Side-chain changes in a minibinder against PcaR

The target is the Pca regulon regulatory protein PcaR from Burkholderiales, possibly a single domain of it: MADKNFVSSLDKGLQVLGCFGRQHARLTVSEAARLTGSTPASARRSLLTLQALGYLDSDGKRFWMLPKALLIAHAYQFPPDAAACAAAAGRSL

The starting design is a 94-residue minibinder: SLEDRIELARLKAEQARIVRDYIARRQKLKAEYLAAVARMEELVALGQKNNPELSAEYDRLFERRMEILDQGSEAKRTFARKIAAVNAKIAALQ

Here is the predicted structure of the unmutated complex.
Amino acid sequence: MADKNFVSSLDKGLQVLGCFGRQHARLTVSEAARLTGSTPASARRSLLTLQALGYLDSDGKRFWMLPKALLIAHAYQFPPDAAACAAAAGRSL
Amino acid sequence: SLEDRIELARLKAEQARIVRDYIARRQKLKAEYLAAVARMEELVALGQKNNPELSAEYDRLFERRMEILDQGSEAKRTFARKIAAVNAKIAALQ
């Protein structure tokens, strides 16, 4: 059933982090648990871990993303333009 | 033929314009994204979670950055369509 190379705590953490977006800018433990189909205890552990790593902050009730989380994929979203665009535009001509 | 050479030159000029416009669009969106995130970092340092006005600005910037990402995705799709179309026309002349 479970693959021994699969790290379920990483999966749960990433699922919780993925809950934050335009409909859910700030979430409680119970809301995150509901959105991920996990127990409140599991969601709480993930949220507190993400907070400790600097990806989330909290006011004691709700959690929200810090800039560190917003910058994870920045280079991918805005890669250096020239080489990729030049390759697409014309080196094959 | 002469007509083919003229059309190829026209298509290559269009191709260059499509690339140039996309690069400019991406640079502008990147600058806007980084500015929004930089202001959010500043608001964290100012203690935004303890100040309703700063917290509201933080939430607005969170939404703004998502809008910028949406614009980036649309620009990428538009570029992909335009560049594929011009490349296909160039290939048809060869």
């Amino acid at each position: 059933m479970a693959d021994k190379n699969f790290v379920s705590s990483l999966d749960k953490g990433l699922q919780v982090l993925g809950c934050f977006g335009r409909q859910h800018a700030r979430l409680t433990v119970s809301e995150a648990a509901r959105l991920t189909g996990s127990t409140p205890a599991s969601a709480r552990r993930s949220l507190l871990t993400l907070q400790a790593l600097g990806y989330l902050d909290s006011d004691g009730k709700r959690f929200w993303m810090l800039p560190k989380a917003l910058l994870i994929a920045h280079a991918y979203q805005f890669p250096p333009d020239a080489a990729a665009c030049a390759a697409a535009a014309g080196r094959s001509l | 033929s002469l007509e083919d050479r003229i059309e190829l030159a026209r298509l290559k000029a269009e191709q260059a314009r499509i690339v140039r416009d996309y690069i400019a669009r991406r640079q502008k969106l990147k600058a806007e994204y980084l500015a929004a995130v930089a202001r959010m970092e500043e608001l964290v340092a100012l203690g935004q979670k303890n100040n309703p006005e700063l917290s509201a600005e933080y939430d607005r910037l969170f939404e703004r950055r998502m809008e910028i990402l949406d614009q980036g995705s649309e620009a990428k799709r538009t570029f992909a369509r335009k560049i594929a179309a011009v490349n296909a026309k160039i290939a048809a002349l060869q």

The site centers on a largely nonpolar stretch of the target, including W64, P67, L70, H74 and F78, and continues onto an alanine-rich helix. Target R22, R26, D57 and D81 supply charges around it. The binder covers this surface with two helices and their connecting loop. All structures here are modeled, so read every effect on binding as a prediction rather than a measurement. Target residues are labeled as such, and all others belong to the binder.

1. E63W puts a tryptophan on helix 2, replacing a glutamate that only grazes target R22. The mutant scores below the starting design, which remains the current lead. It cannot be placed reliably on the target, so its contacts are unknown. A bulky ring may be a poorer neighbor for the arginine than a negative charge.

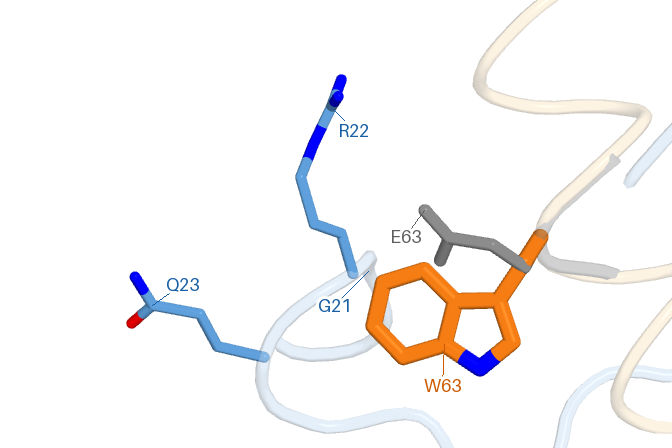
E63W laid onto the earlier design's pose, with the old side chain in gray, the new one in orange and target G21, R22 and Q23 in blue. Here and below, any dashes link polar atoms that lie close in one sampled model; the text follows the consensus of the predictions, so the two can differ.

2. K12W replaces a helix 1 lysine that has no consistent contact with the target. The score is essentially unchanged, and K12 stays. The tryptophan finds no steady partner either, probably because this position lies outside the interface.

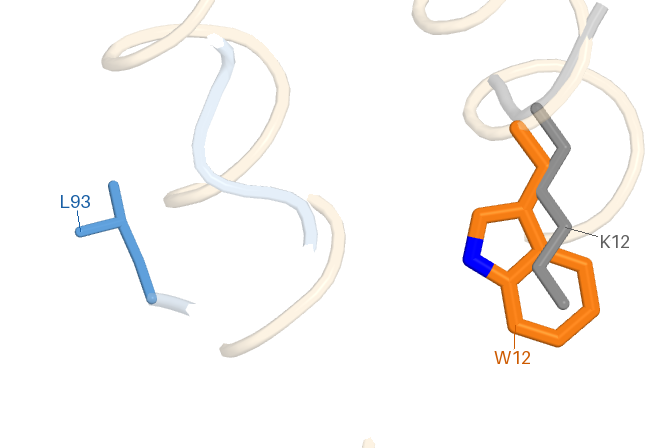
K12W, shown with target L93.

3. I23V trims a methyl group from a helix 1 residue resting on target D81 and C85. This mutant scores level with the current lead and is not kept. Valine touches target A82 and C85, while F79 and N87 shift their contacts from target A88 to A89. It looks like an even exchange along the same target helix.

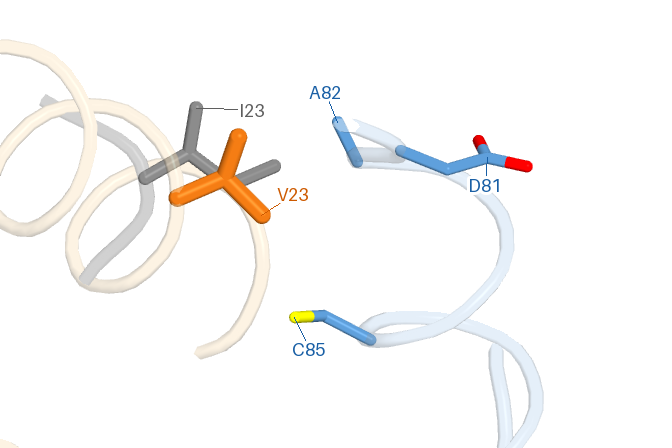
I23V beside target D81, A82 and C85.

4. D70N neutralizes a helix 2 aspartate that forms a salt bridge with target R22. It is predicted to bind worse, so D70 stays. No dependable model of the complex emerges. Because asparagine is nearly the same size as aspartate, loss of the charge is the likeliest cause.

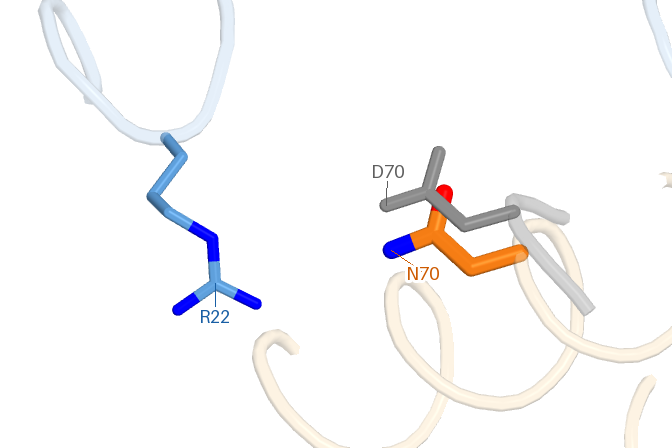
D70N and target R22.

5. Q48M changes a loop glutamine that makes only glancing contact with target R26 and W64. The mutant scores above the starting design and becomes the current lead. Methionine lies against target W64; elsewhere, I23 picks up target A82 and N87 loses its hydrogen bond to the backbone of target A88. A flexible nonpolar side chain probably covers the indole ring better than a polar amide does.

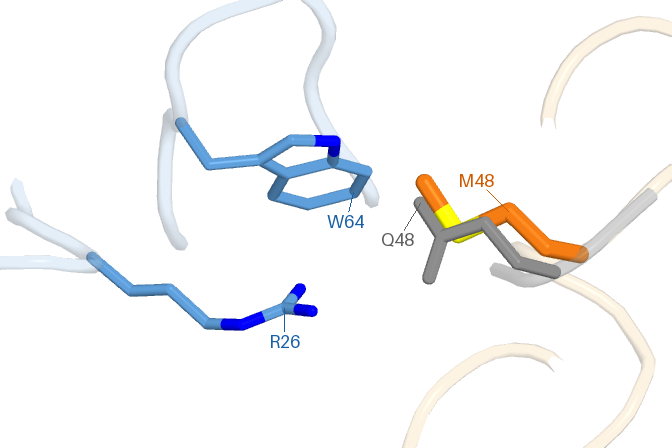
Q48M with target R26 and W64.

6. I23V is now made in the M48 background, where the isoleucine touches target A82 and C85. Again the score hardly moves, and I23 is retained. Valine only just reaches target C85, and I83 loses contact with target A89. The extra methyl group appears to contribute little in either background.

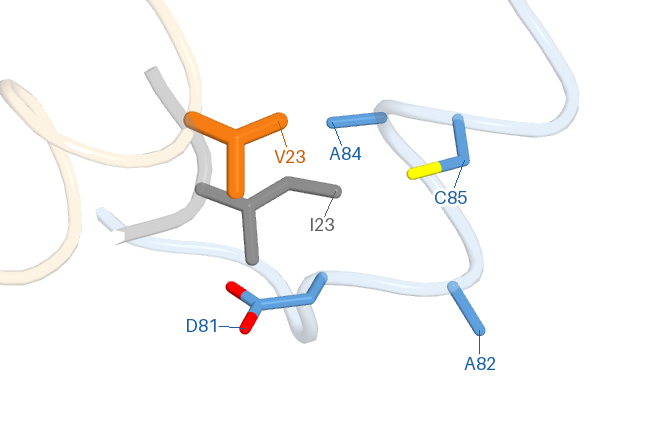
I23V with target D81, A82, A84 and C85.

7. I83Y enlarges a residue late in helix 2 that sits against target A89. Predicted binding is about the same, so the current lead stands. Tyrosine touches the same alanine. I23 trades target A82 for target D81, binder R26 gains a salt bridge to that aspartate, and Y33 loses target H74. The larger ring finds no new partner, and the other shifts may cancel out.

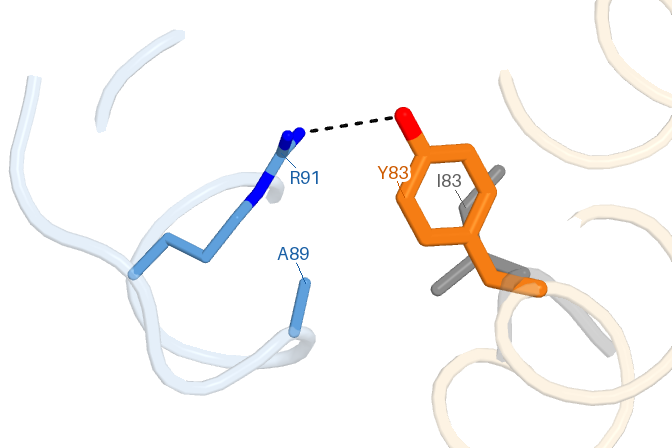
I83Y near target A89 and R91.

8. R26K alters the binder's helix 1 arginine, which leans on target P79 and hydrogen-bonds to its backbone. The mutant roughly ties with the current lead and is not adopted. Lysine preserves those interactions, adding contact with target F78 and a salt bridge to target D81. Other contacts come and go, with Y22 losing target C85 and V44 losing target L66, which may offset the gain.

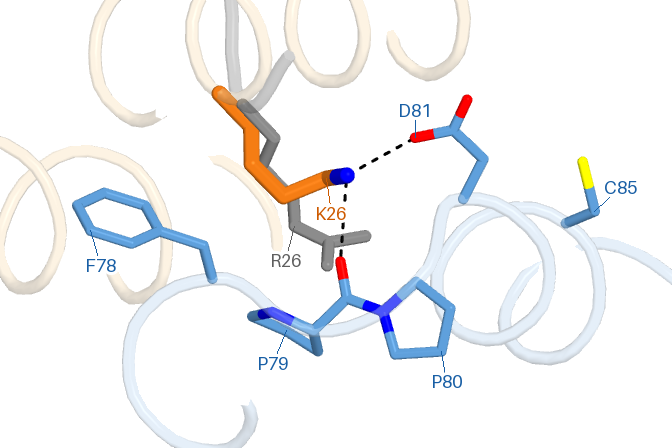
Binder substitution R26K among target F78, P79, P80, D81 and C85.

9. R26K, K30S and E67D are made together. Beforehand, binder R26 engages target P79, K30 lies on target F78, and E67 on helix 2 brushes target R22. The combination is superior by the score, and all three substitutions enter the current lead. K26 forms a salt bridge with target D81, as does D67 with target R22. S30 hydrogen-bonds to target H74 while still touching target F78. I68 also reaches that phenylalanine, while L69 leaves it and gains target A73. Since R26K alone is neutral, the benefit probably needs at least one of the other substitutions, but their shares cannot be separated.

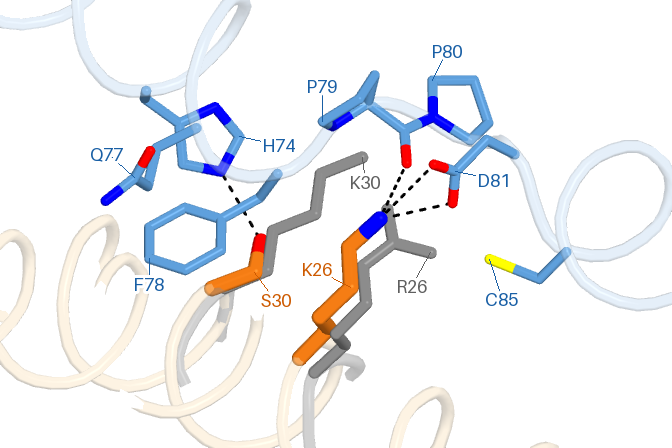
R26K and K30S with target H74, Q77, F78, P79, P80, D81 and C85.

10. Y58I replaces a helix 2 tyrosine that rests against target W64 and hydrogen-bonds to the backbone of target M65. This one scores far below the current lead and is dropped. Its bound position is uncertain. Isoleucine has neither the aromatic ring nor the hydroxyl, so it likely gives up both the packing and the polar anchor.

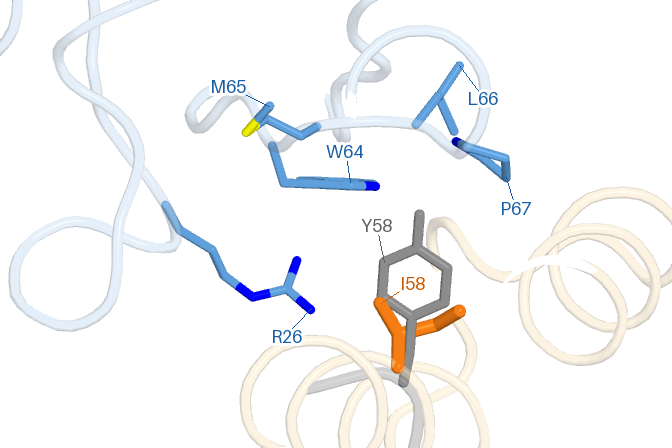
Y58I with target R26, W64, M65, L66 and P67.

11. S30F places a phenyl ring where serine hydrogen-bonds to target H74 and touches target F78. The mutant is inferior by the score, and S30 stays. Phenylalanine contacts both target rings but cannot make the hydrogen bond. K26 also loses its salt bridge to target D81, and Y33 loses its packing against target L70 and H74. Despite some new contacts on helix 2, the added bulk seems to disturb its neighbors.

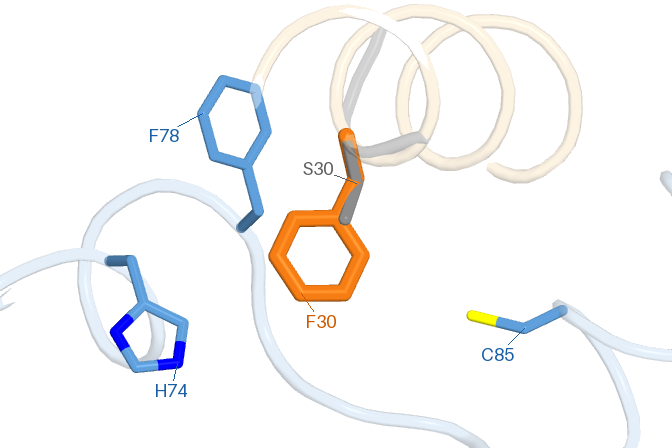
S30F with target H74, F78 and C85, the old binder laid onto the new pose.

12. Q27N shortens a helix 1 glutamine that has no stable target contact in the current lead. The mutant is predicted to bind better and takes over as the lead. Asparagine hydrogen-bonds to target D81, Y22 gains target A84 and A88, and K26 gains target A84. The shorter, less flexible side chain may hold its amide in a better position and help the helix settle against the target.

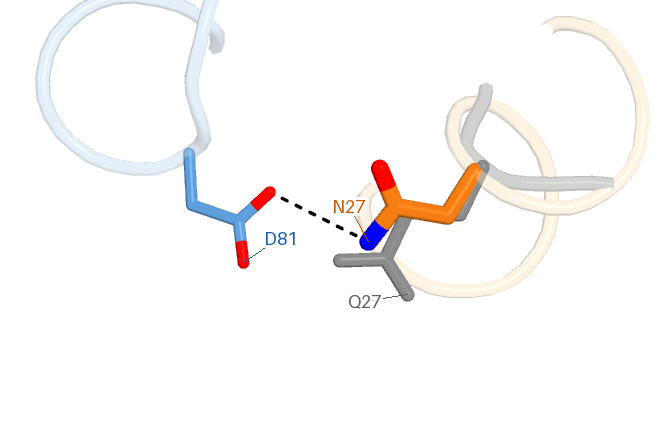
Q27N and target D81.

13. M48E puts a carboxylate in place of the loop methionine lying on target W64. The score falls far below that of the current lead, so M48 is kept. There is no trustworthy bound structure to inspect. Still, methionine outscoring both glutamine and glutamate suggests that this tryptophan favors a nonpolar neighbor.

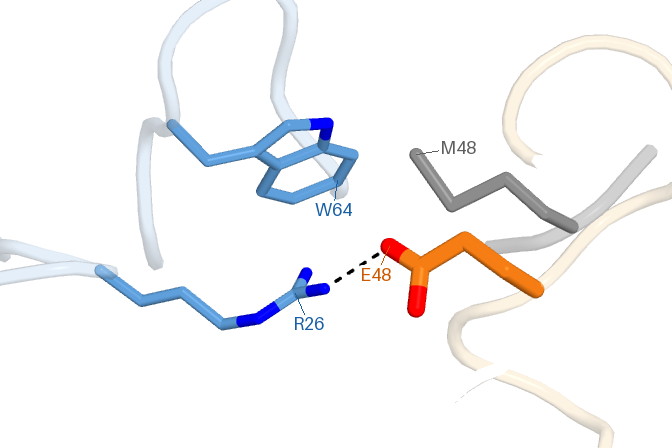
M48E with target R26 and W64.

14. L29P substitutes proline for a helix 1 leucine that contacts target F78. Predicted binding is far worse, and the mutant is discarded. Its placement on the target is unresolved. Proline lacks the backbone NH needed for helical hydrogen bonding, so it probably distorts a central part of the binding surface as well as removing the leucine's contact.

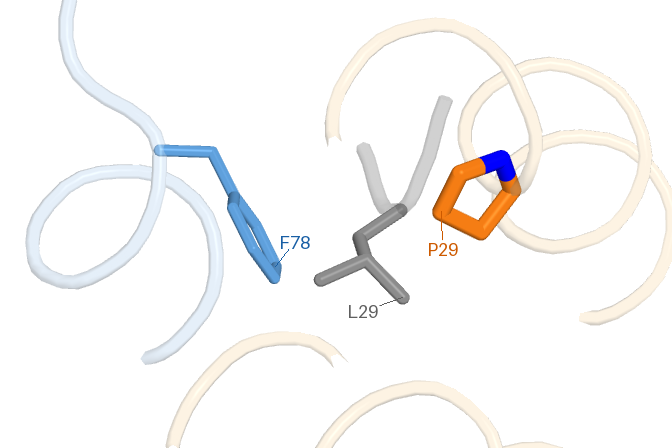
L29P laid onto the earlier design's pose, with target F78.

15. L34I, D70L and S73T change residues that, respectively, touch target H74, form a salt bridge with target R22 and hydrogen-bond to target Q77. Together they score far below the current lead, and none is kept. I34 and T73 preserve the old interactions, but L70 barely reaches the arginine. Y22 and K26 also lose target A88 and A84, respectively. Given the D70N result, the missing salt bridge is a reasonable suspect, although the two beta-branched residues may also suit their helices poorly.

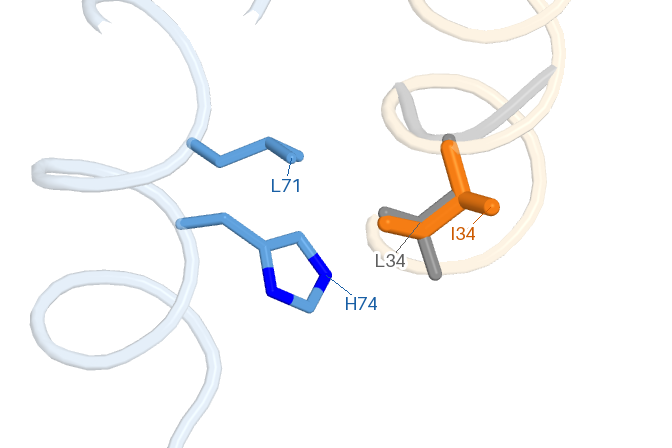
L34I with target L71 and H74.

16. L34E, E41M and E63R come as a set. In the current lead, L34 contacts target H74, E41 contacts target P67, and E63 now forms a salt bridge with target R22. The mutant is far inferior by the score and is set aside. E34 and M41 keep their partners, R63 only skims target R22, and helix 1 rearranges its contacts along the alanine-rich target helix. Repulsion between the arginines could contribute, as could a charge at position 34, but neither is isolated here.

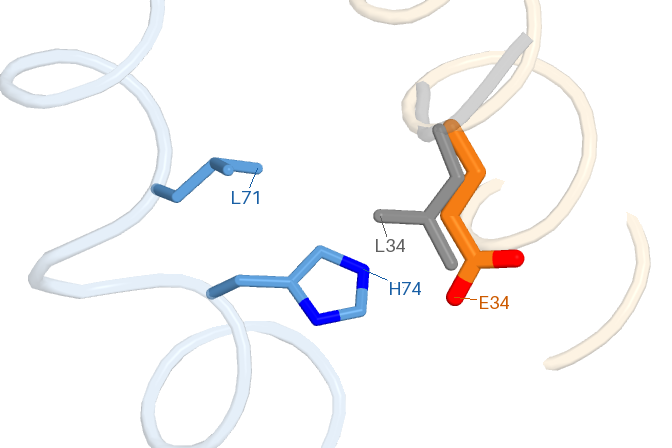
L34E with target L71 and H74.

17. L34R changes only the leucine that sits against target H74. It is predicted to bind far worse, so L34 remains. Arginine still touches the histidine. Y22 and K76 lose target A88 and K26 loses target A84, while other contacts appear, such as V37 with target L71. These shifts do not clearly explain so large a drop; a charged group may simply be costly beside this mostly nonpolar patch.

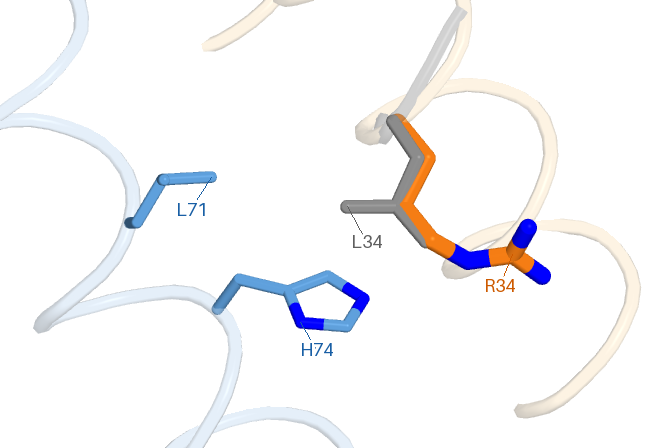
L34R with target L71 and H74.

18. R65V replaces a helix 2 arginine that lies against target L70. The mutant scores far above the current lead and is carried forward. Valine touches the same leucine. Farther away, Q15 gains packing and a hydrogen bond to the backbone at target A88, and I23 moves from target C85 to A84, while Y22 and K26 give up some contact. A compact hydrophobic residue plausibly covers the leucine without the cost of partly burying a charge, though the contacts alone do not account for the size of the gain.

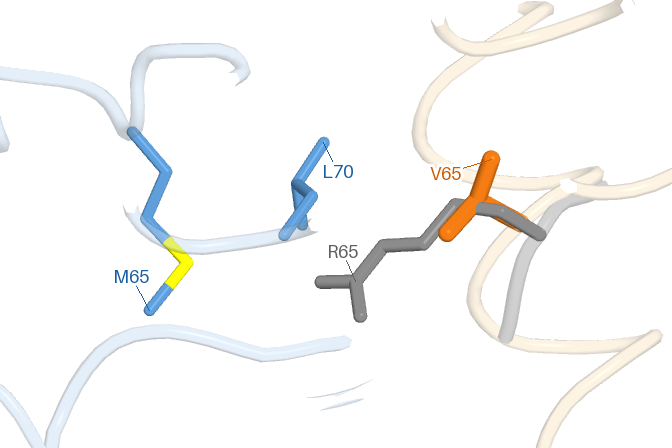
R65V with target M65 and L70.

The best design overall carries R26K, Q27N, K30S, Q48M, R65V and E67D. It is predicted to bind far better than the start, and its interface is modeled with confidence. Its sequence is: SLEDRIELARLKAEQARIVRDYIARKNKLSAEYLAAVARMEELVALGMKNNPELSAEYDRLFERVMDILDQGSEAKRTFARKIAAVNAKIAALQ

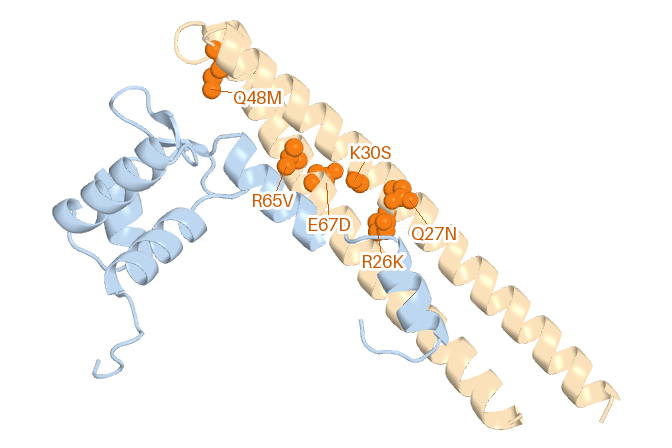
The whole final complex, with the target in pale blue, the binder in pale orange and the side chains that differ from the start as orange spheres.

Against this target, the predictions favor a nonpolar center. M48 and Y58 cover target W64, with the tyrosine also hydrogen-bonding to the target backbone. V65 joins Y33, V37, M40 and F62 around target L70, while L34 meets target H74 and L29 meets target F78. Single substitutions support methionine at 48, tyrosine at 58, valine at 65 and leucine at 34; the roles of Y33, V37, M40 and F62 rest on modeled contacts alone.

Around that center, they favor short polar side chains and complementary charges: N27 and K26 toward target D81, S30 toward target H74, and acidic residues near target R22, with D70 the best supported. Positions 12, 23 and 83 are indifferent to the substitutions tried. The predictions argue against a charge at 34 or 48, arginine at 65, a large ring at 30 or 63, proline within helix 1, and the loss of either Y58 or the negative charge at 70.